Side-chain preferences of a nanobody against an Xre/MbcA/ParS-like antitoxin

The target is an antitoxin Xre/MbcA/ParS-like toxin-binding domain-containing protein from Alphaproteobacteria. The site considered here combines helical surface with neighbouring loops, and the binder is a nanobody (VHH). All structures and binding effects described below are predicted by computation, not measured.

Target sequence: MKEVEARMTAEARNAVLESGDWLTAAQIVQISGFSATNPSDQPTKWKEDGRIFAVPHRGVDYFPGYALDPATNYRPVDALAAVLAVFRGRKDDWGLAYWFASINSCLGSKRPQDLLMSEPARVVAAAEDEVAGVLHG

Starting nanobody: QLQLQESGPGLVKPSETLSLTCTVSGGSVKLFPYSWGWIRQPPGKGLEWIGHIYANGRTEYEPSLENRVTISVDTSKNQFSLKLSSVTAADTAVYYCARQVVDTDNIHRGQGTLVTVSS

The two are predicted to dock like this:
């Protein structure tokens, strides 16, 4: 039982990591050219401040590329903080990754990760609907 | 399957601009964790890094070449390019385009193309 569950969990997590661009903090800093001495431009600080999440894989945090806004030189899109606030205490890091990677009926059967940048208000509303449904249902 | 194919003139006159294009298939130049770059090997010498470009358009170049090199990307054609100005015989080399997973040793190179600078 535990070995089967562990294998199924590992397969699901690998599928999420393969389904999009996931980056280490070092990769984000190197690609964006952020100063190593500016703490407000560090992905680990963004995570600490609730602006982004990361999934742990083999002892390393991986950040979702779909949440990094090219208009701000790949800083977290503002709407992500709102989604994280809605799910606070309800989803852990991998739970968030699964929610973003899953087809969502409130979004016309599209994945939240595919709409976060282009239609951020819809993604926040879908998160609110999910939490409201649990509370009322 | 990822494939990188160099193209461009094999002969360039001194003082002119060397111009090469790398066509990417089985992958996308827009992808985040990658840098897209150029390496060369002069006759009888080791490999020399020229520079690379990131998904956001930011570039890094070998300091000794910085004034003469431009790397750019054309996302509509899934290509990236090298322009090296004011060439001399010292720029004769086999030129390779390459994709690197940023902050790793994971590098994929093309087959290379010989460019000869000769009057």
């Amino acid at each position: 039982m535990k070995e089967v569950e562990a294998r199924m969990t590992a397969e699901a997590r690998n599928a999420v990591l393969e389904s999009g661009d996931w980056l280490t903090a070092a990769q984000i800093v190197q690609i964006s050219g952020f100063s190593a001495t500016n703490p407000s431009d560090q992905p680990t600080k963004w995570k600490e401040d609730g602006r982004i999440f990361a999934v742990p894989h083999r002892g390393v945090d991986y950040f979702p590329g779909y949440a990094l806004d090219p208009a701000t030189n790949y800083r977290p899109v503002d709407a992500l903080a709102a989604v994280l606030a809605v799910f606070r205490g309800r989803k852990d890091d991998w739970g968030l990754a699964y929610w973003f990677a899953s087809i969502n009926s409130c979004l016309g059967s599209k994945r939240p990760q595919d709409l976060l940048m282009s239609e951020p208000a819809r993604v926040v509303a879908a998160a609110e609907d999910e939490v409201a449904g649990v509370l009322h249902g | 399957q990822l494939q990188l194919q160099e193209s461009g003139p094999g002969l360039v006159k001194p003082s002119e601009t060397l111009s090469l294009t790398c066509t990417v298939s089985g992958g996308s130049v827009k992808l985040f964790p990658y840098s897209w770059g150029w390496i060369r090997q002069p006759p009888g010498k080791g490999l020399e890094w020229i520079g690379h470009i990131y998904a956001n358009g930011r570039t890094e170049y070998e300091p000794s070449l910085e004034n003469r090199v431009t790397i750019s990307v054309d996302t509509s054609k899934n290509q990236f390019s090298l322009k090296l100005s004011s060439v001399t015989a010292a720029d004769t080399a086999v030129y390779y385009c390459a994709r690197q997973v940023v902050d790793t040793d994971n590098i994929h190179r093309g087959q290379g193309t010989l460019v000869t600078v000769s009057s």

Numbering is sequential along each chain and follows no antibody scheme. On the target, A26, Q27, Q30, I31, S32 and G65 lie in helices, and D21, L23, G33, N73 and Y74 in loops. The nanobody's CDR1 sits against target D21, L23 and Y74, CDR2 reaches Q30 to G33 as well as N73 and Y74, and CDR3 meets the helix around Q27. Each variant is made from, and compared with, the parent sequence, meaning the best design up to that point.

D103T, in CDR3, sharply lowers predicted affinity. The aspartate only grazes target A26, Q27 and Q30, yet the threonine variant cannot be placed reliably on the target. Such light contacts do not explain so large an effect.

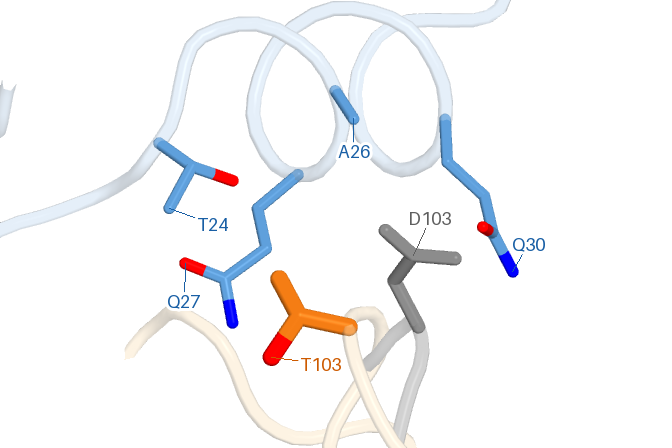
D103T is laid onto the parent's pose near target T24, A26, Q27 and Q30, with the old side chain gray, the new one orange and target residues blue. Only one of the repeated predictions is pictured each time, with dashes for its possible hydrogen bonds; the description keeps to bonds found in a majority of the models.

Next door, V102L is expected to hurt severely. The valine rests against target Q27, Q30 and I31 while its backbone hydrogen-bonds to Q27, and leucine yields no dependable binding mode. Both residues are hydrophobic, so leucine's extra length may be what disturbs this close fit.

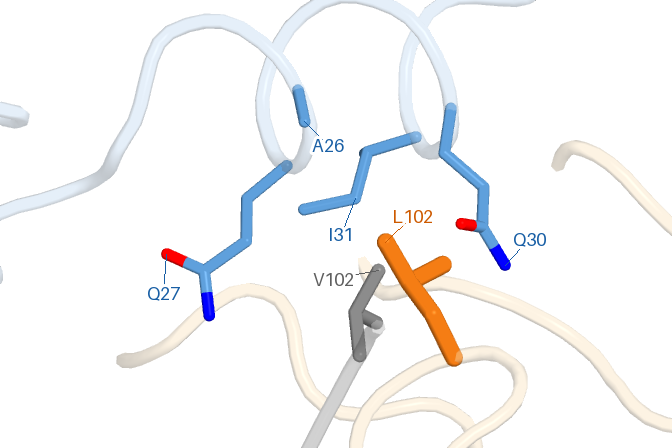
V102L is overlaid on the parent's pose beside target A26, Q27, Q30 and I31.

With N56S, in CDR2, predicted affinity falls steeply. Asparagine hydrogen-bonds to target N73 and the backbone of I31, and lies against Y74. The serine variant has no well-defined pose, plausibly because its short side chain cannot bridge these separate stretches of the target.

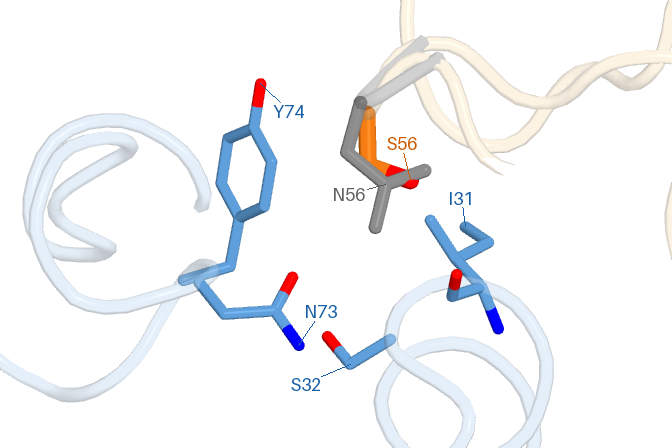
N56S is superimposed on the parent's pose among target I31, S32, N73 and Y74.

D103Y puts an aromatic ring in CDR3, and predicted affinity is much lower. The aspartate's glancing contact with target A26, Q27 and Q30 gives way to an uncertain complex. Taken with threonine, this suggests that the position tolerates bulk or branching near the backbone poorly, perhaps because of the loop's shape.

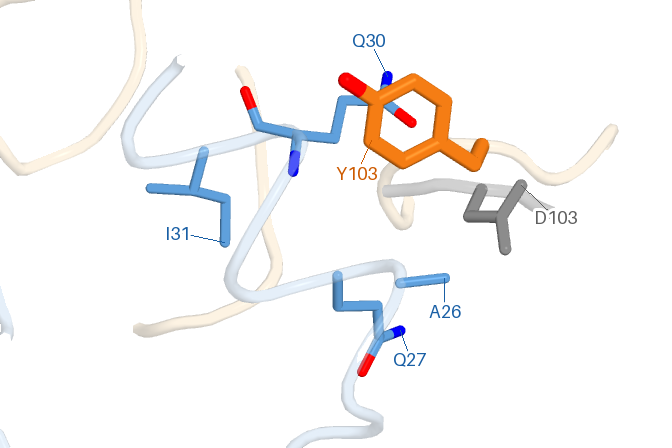
D103Y is set onto the parent's pose next to target A26, Q27, Q30 and I31.

F32L/D103N alters CDR1 and CDR3 together, and predicted affinity rises. Leucine keeps the phenylalanine's packing with target D21, L23, G65 and Y74, gives up L68 and adds a backbone hydrogen bond to D21. Binder N103 stays as peripheral as the aspartate. Elsewhere, binder L31 comes against target D21, while binder Y54 and R58 lose packing with target Q30 and S32, respectively. A smaller residue at position 32 may let CDR1 settle closer to D21, but neither mutation can be credited alone. Both are carried forward.

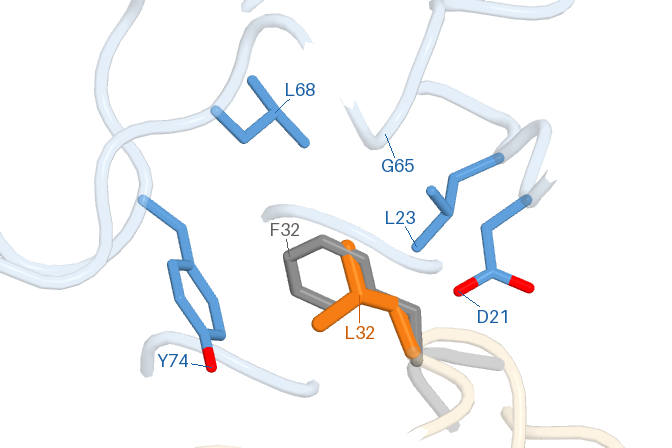
F32L is shown with target D21, L23, G65, L68 and Y74.

On this new parent sequence, L32I leaves predicted affinity essentially unchanged. Isoleucine retains the backbone bond to target D21 and the contacts with L23, G65 and Y74. Its packing against D21 is lost, while binder N56 gains a backbone hydrogen bond to target Y74. These changes may offset each other, and leucine is kept.

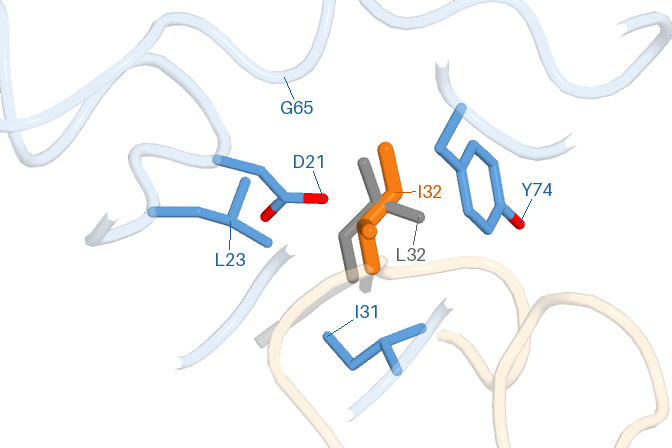
L32I appears among target D21, L23, I31, G65 and Y74.

Predicted affinity is far lower for Y54T, in CDR2. Tyrosine hydrogen-bonds to target Q30 and leans on I31, whereas the threonine variant finds no convincing placement. Threonine also has a hydroxyl, but probably lacks the reach and packing surface that the ring provides.

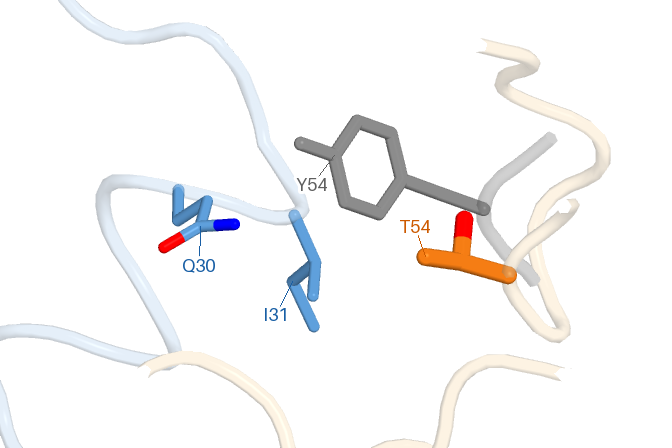
Y54T is drawn beside target Q30 and I31.

The pair R58K/N103G, spanning CDR2 and CDR3, is expected to hurt greatly. Arginine hydrogen-bonds to the backbone of target Q30 and I31 and lies against G33, but lysine keeps only the bond to Q30. Glycine merely brushes target Q30, and binder N56 loses its bond to target N73. Lysine preserves the charge without the broad hydrogen-bonding edge of a guanidinium group, and glycine may loosen CDR3, so either mutation could contribute.

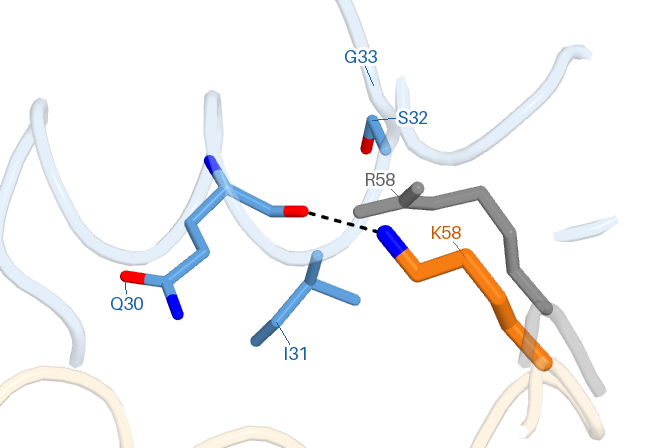
R58K is shown against target Q30, I31, S32 and G33.

R58H alone also makes predicted affinity fall a long way. Histidine holds no persistent contact with the target, so the bonds to the Q30 and I31 backbone disappear. It is probably too short to reach this end of the helix, where exposed carbonyl groups would suit arginine.

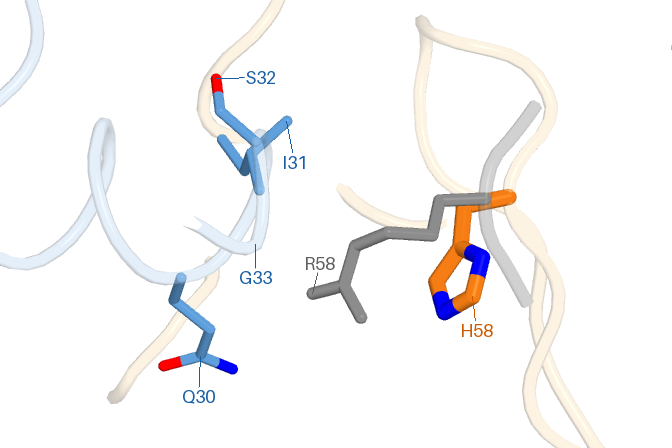
R58H is viewed with target Q30, I31, S32 and G33.

Y54L gives a much lower predicted affinity. Leucine could in principle cover target I31, but it cannot replace the tyrosine's hydrogen bond to Q30, and no trustworthy complex emerges. Together with Y54T, this suggests that the position needs both a large packing surface and a polar tip.

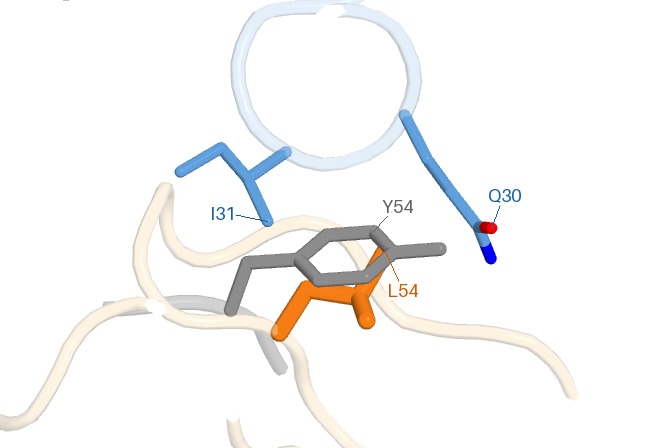
Y54L is pictured next to target Q30 and I31.

In CDR1, L31S is expected to help. Leucine simply rests against target D21, whereas serine hydrogen-bonds to it. A small hydroxyl is likely a better partner for this acidic loop residue than a hydrocarbon is. The mutation joins F32L/D103N in the parent sequence.

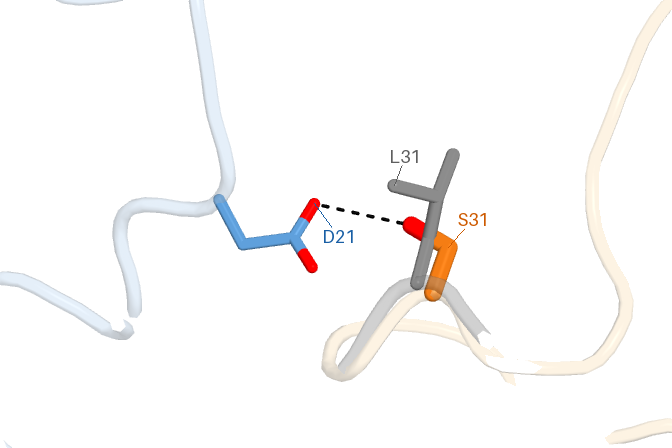
L31S is shown beside target D21.

Predicted affinity falls with P33N, in the same loop. Asparagine touches target D21 and L23 just as proline does, but binder S31 loses its hydrogen bond to D21. Proline's restricted backbone may therefore serve to hold the serine in position.

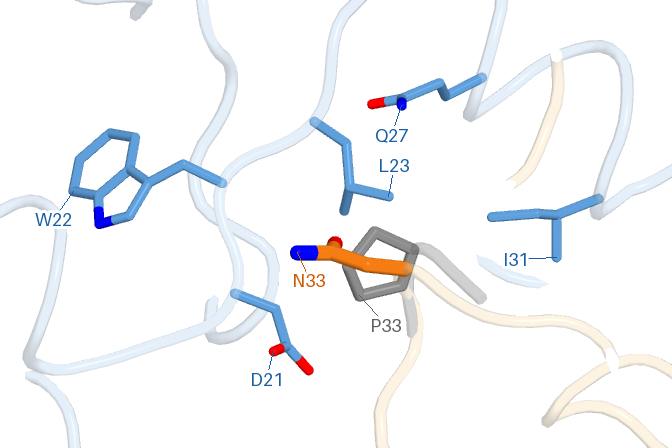
P33N is drawn with target D21, W22, L23, Q27 and I31.

For N56Y, predicted affinity is lower. Tyrosine hydrogen-bonds to the backbone of target I31 and S32 and packs against I31 and Y74. However, the bond to target N73 is gone, and binder R58 no longer meets target G33. The ring's new contacts apparently do not make up for the bridge formed by the compact amide.

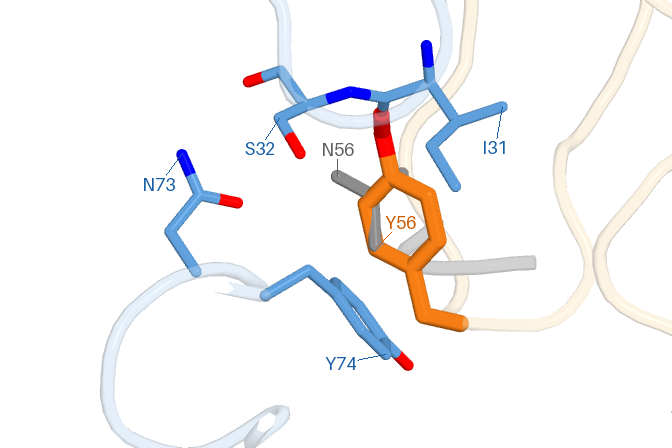
N56Y appears with target I31, S32, N73 and Y74.

V102Y brings a large fall in predicted affinity. Valine's close fit against target Q27, Q30 and I31 is replaced by no reliable arrangement. As with leucine, a larger side chain may push CDR3 too far from the helix for its backbone to bond to Q27.

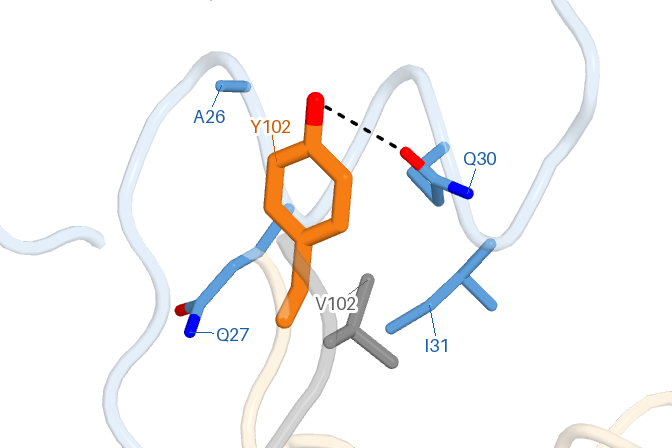
V102Y is shown alongside target A26, Q27, Q30 and I31.

L32I is now made in the parent sequence carrying S31, and predicted affinity is higher. As before, isoleucine keeps the backbone bond to target D21 and the packing with L23, G65 and Y74, while ceasing to pack against D21. These contacts do not explain the gain. Only L31S distinguishes this background from the earlier one, so the benefit seems to depend on the neighbouring serine. Isoleucine is carried forward.

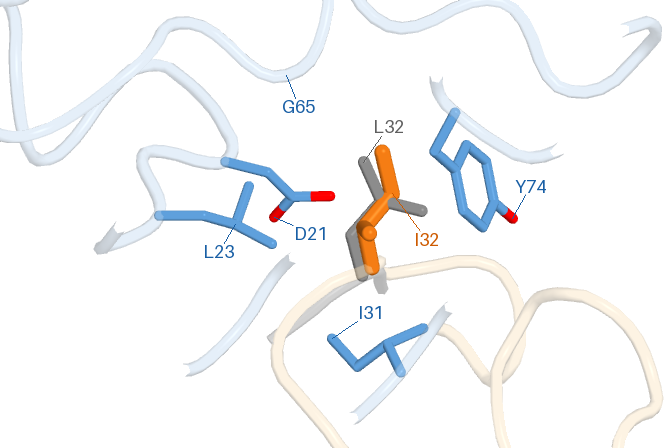
L32I is viewed among target D21, L23, I31, G65 and Y74.

R58F is expected to hurt badly. Phenylalanine only skims target I31, giving up arginine's bonds to the Q30 and I31 backbone and its contact with G33. The ring has no hydrogen-bond donor, which supports the inference that this position needs a long, polar side chain.

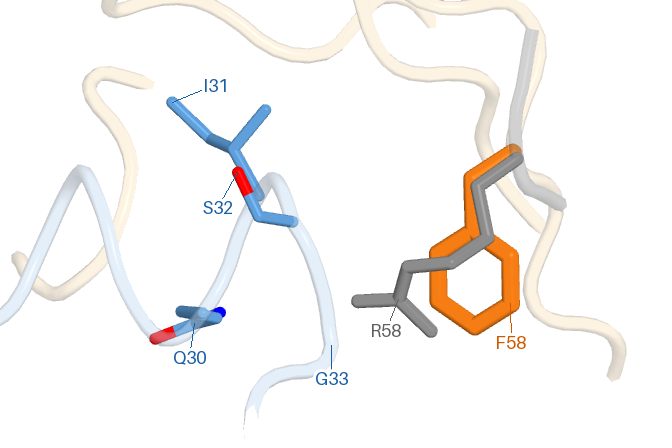
R58F is drawn near target Q30, I31, S32 and G33.

With P33Y, predicted affinity falls. Tyrosine preserves the contacts with target D21 and L23, but binder I32 trades target G65 for I31, and binder N103 comes to rest on target Q30. As with P33N, the changes appear at other residues, consistent with proline setting the shape of CDR1.

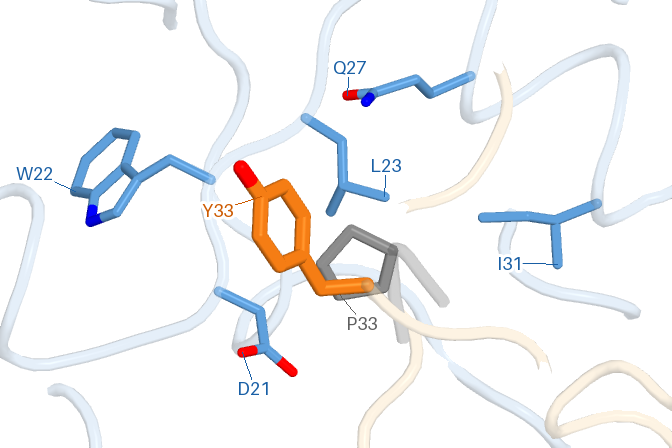
P33Y is pictured with target D21, W22, L23, Q27 and I31.

The best design overall carries L31S/F32I/D103N. Its predicted affinity is far higher than that of the starting nanobody, and its interface is modelled with confidence.

Final sequence: QLQLQESGPGLVKPSETLSLTCTVSGGSVKSIPYSWGWIRQPPGKGLEWIGHIYANGRTEYEPSLENRVTISVDTSKNQFSLKLSSVTAADTAVYYCARQVVNTDNIHRGQGTLVTVSS

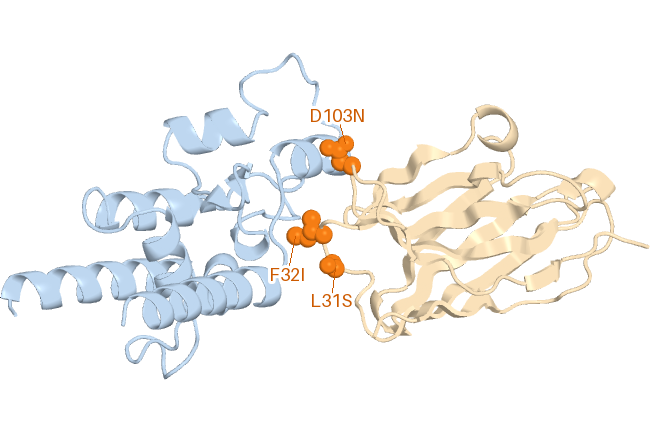
The whole final complex is shown with the target pale blue, the binder pale orange and the side chains that differ from the start as orange spheres.

Against this target, the predictions favour a CDR1 organised around target D21. That means a small hydrogen-bonding serine at binder position 31, an aliphatic residue at 32 to cover target L23, G65 and Y74, and proline at 33. Isoleucine is preferred to leucine at 32 only once the serine is present. In CDR2 they favour side chains with the reach and geometry for specific hydrogen bonds: Y54 for target Q30, N56 to link target N73 with the I31 backbone, and R58 for the backbone of target Q30 and I31.

In CDR3, the predictions favour a compact valine at 102 against the target helix, and an asparagine or the similarly shaped aspartate at 103. They argue against enlarging V102, replacing P33, shortening the CDR2 side chains or removing their donors, and putting a bulky ring at 56. Threonine and tyrosine are also disfavoured at 103, even though that position hardly meets the target.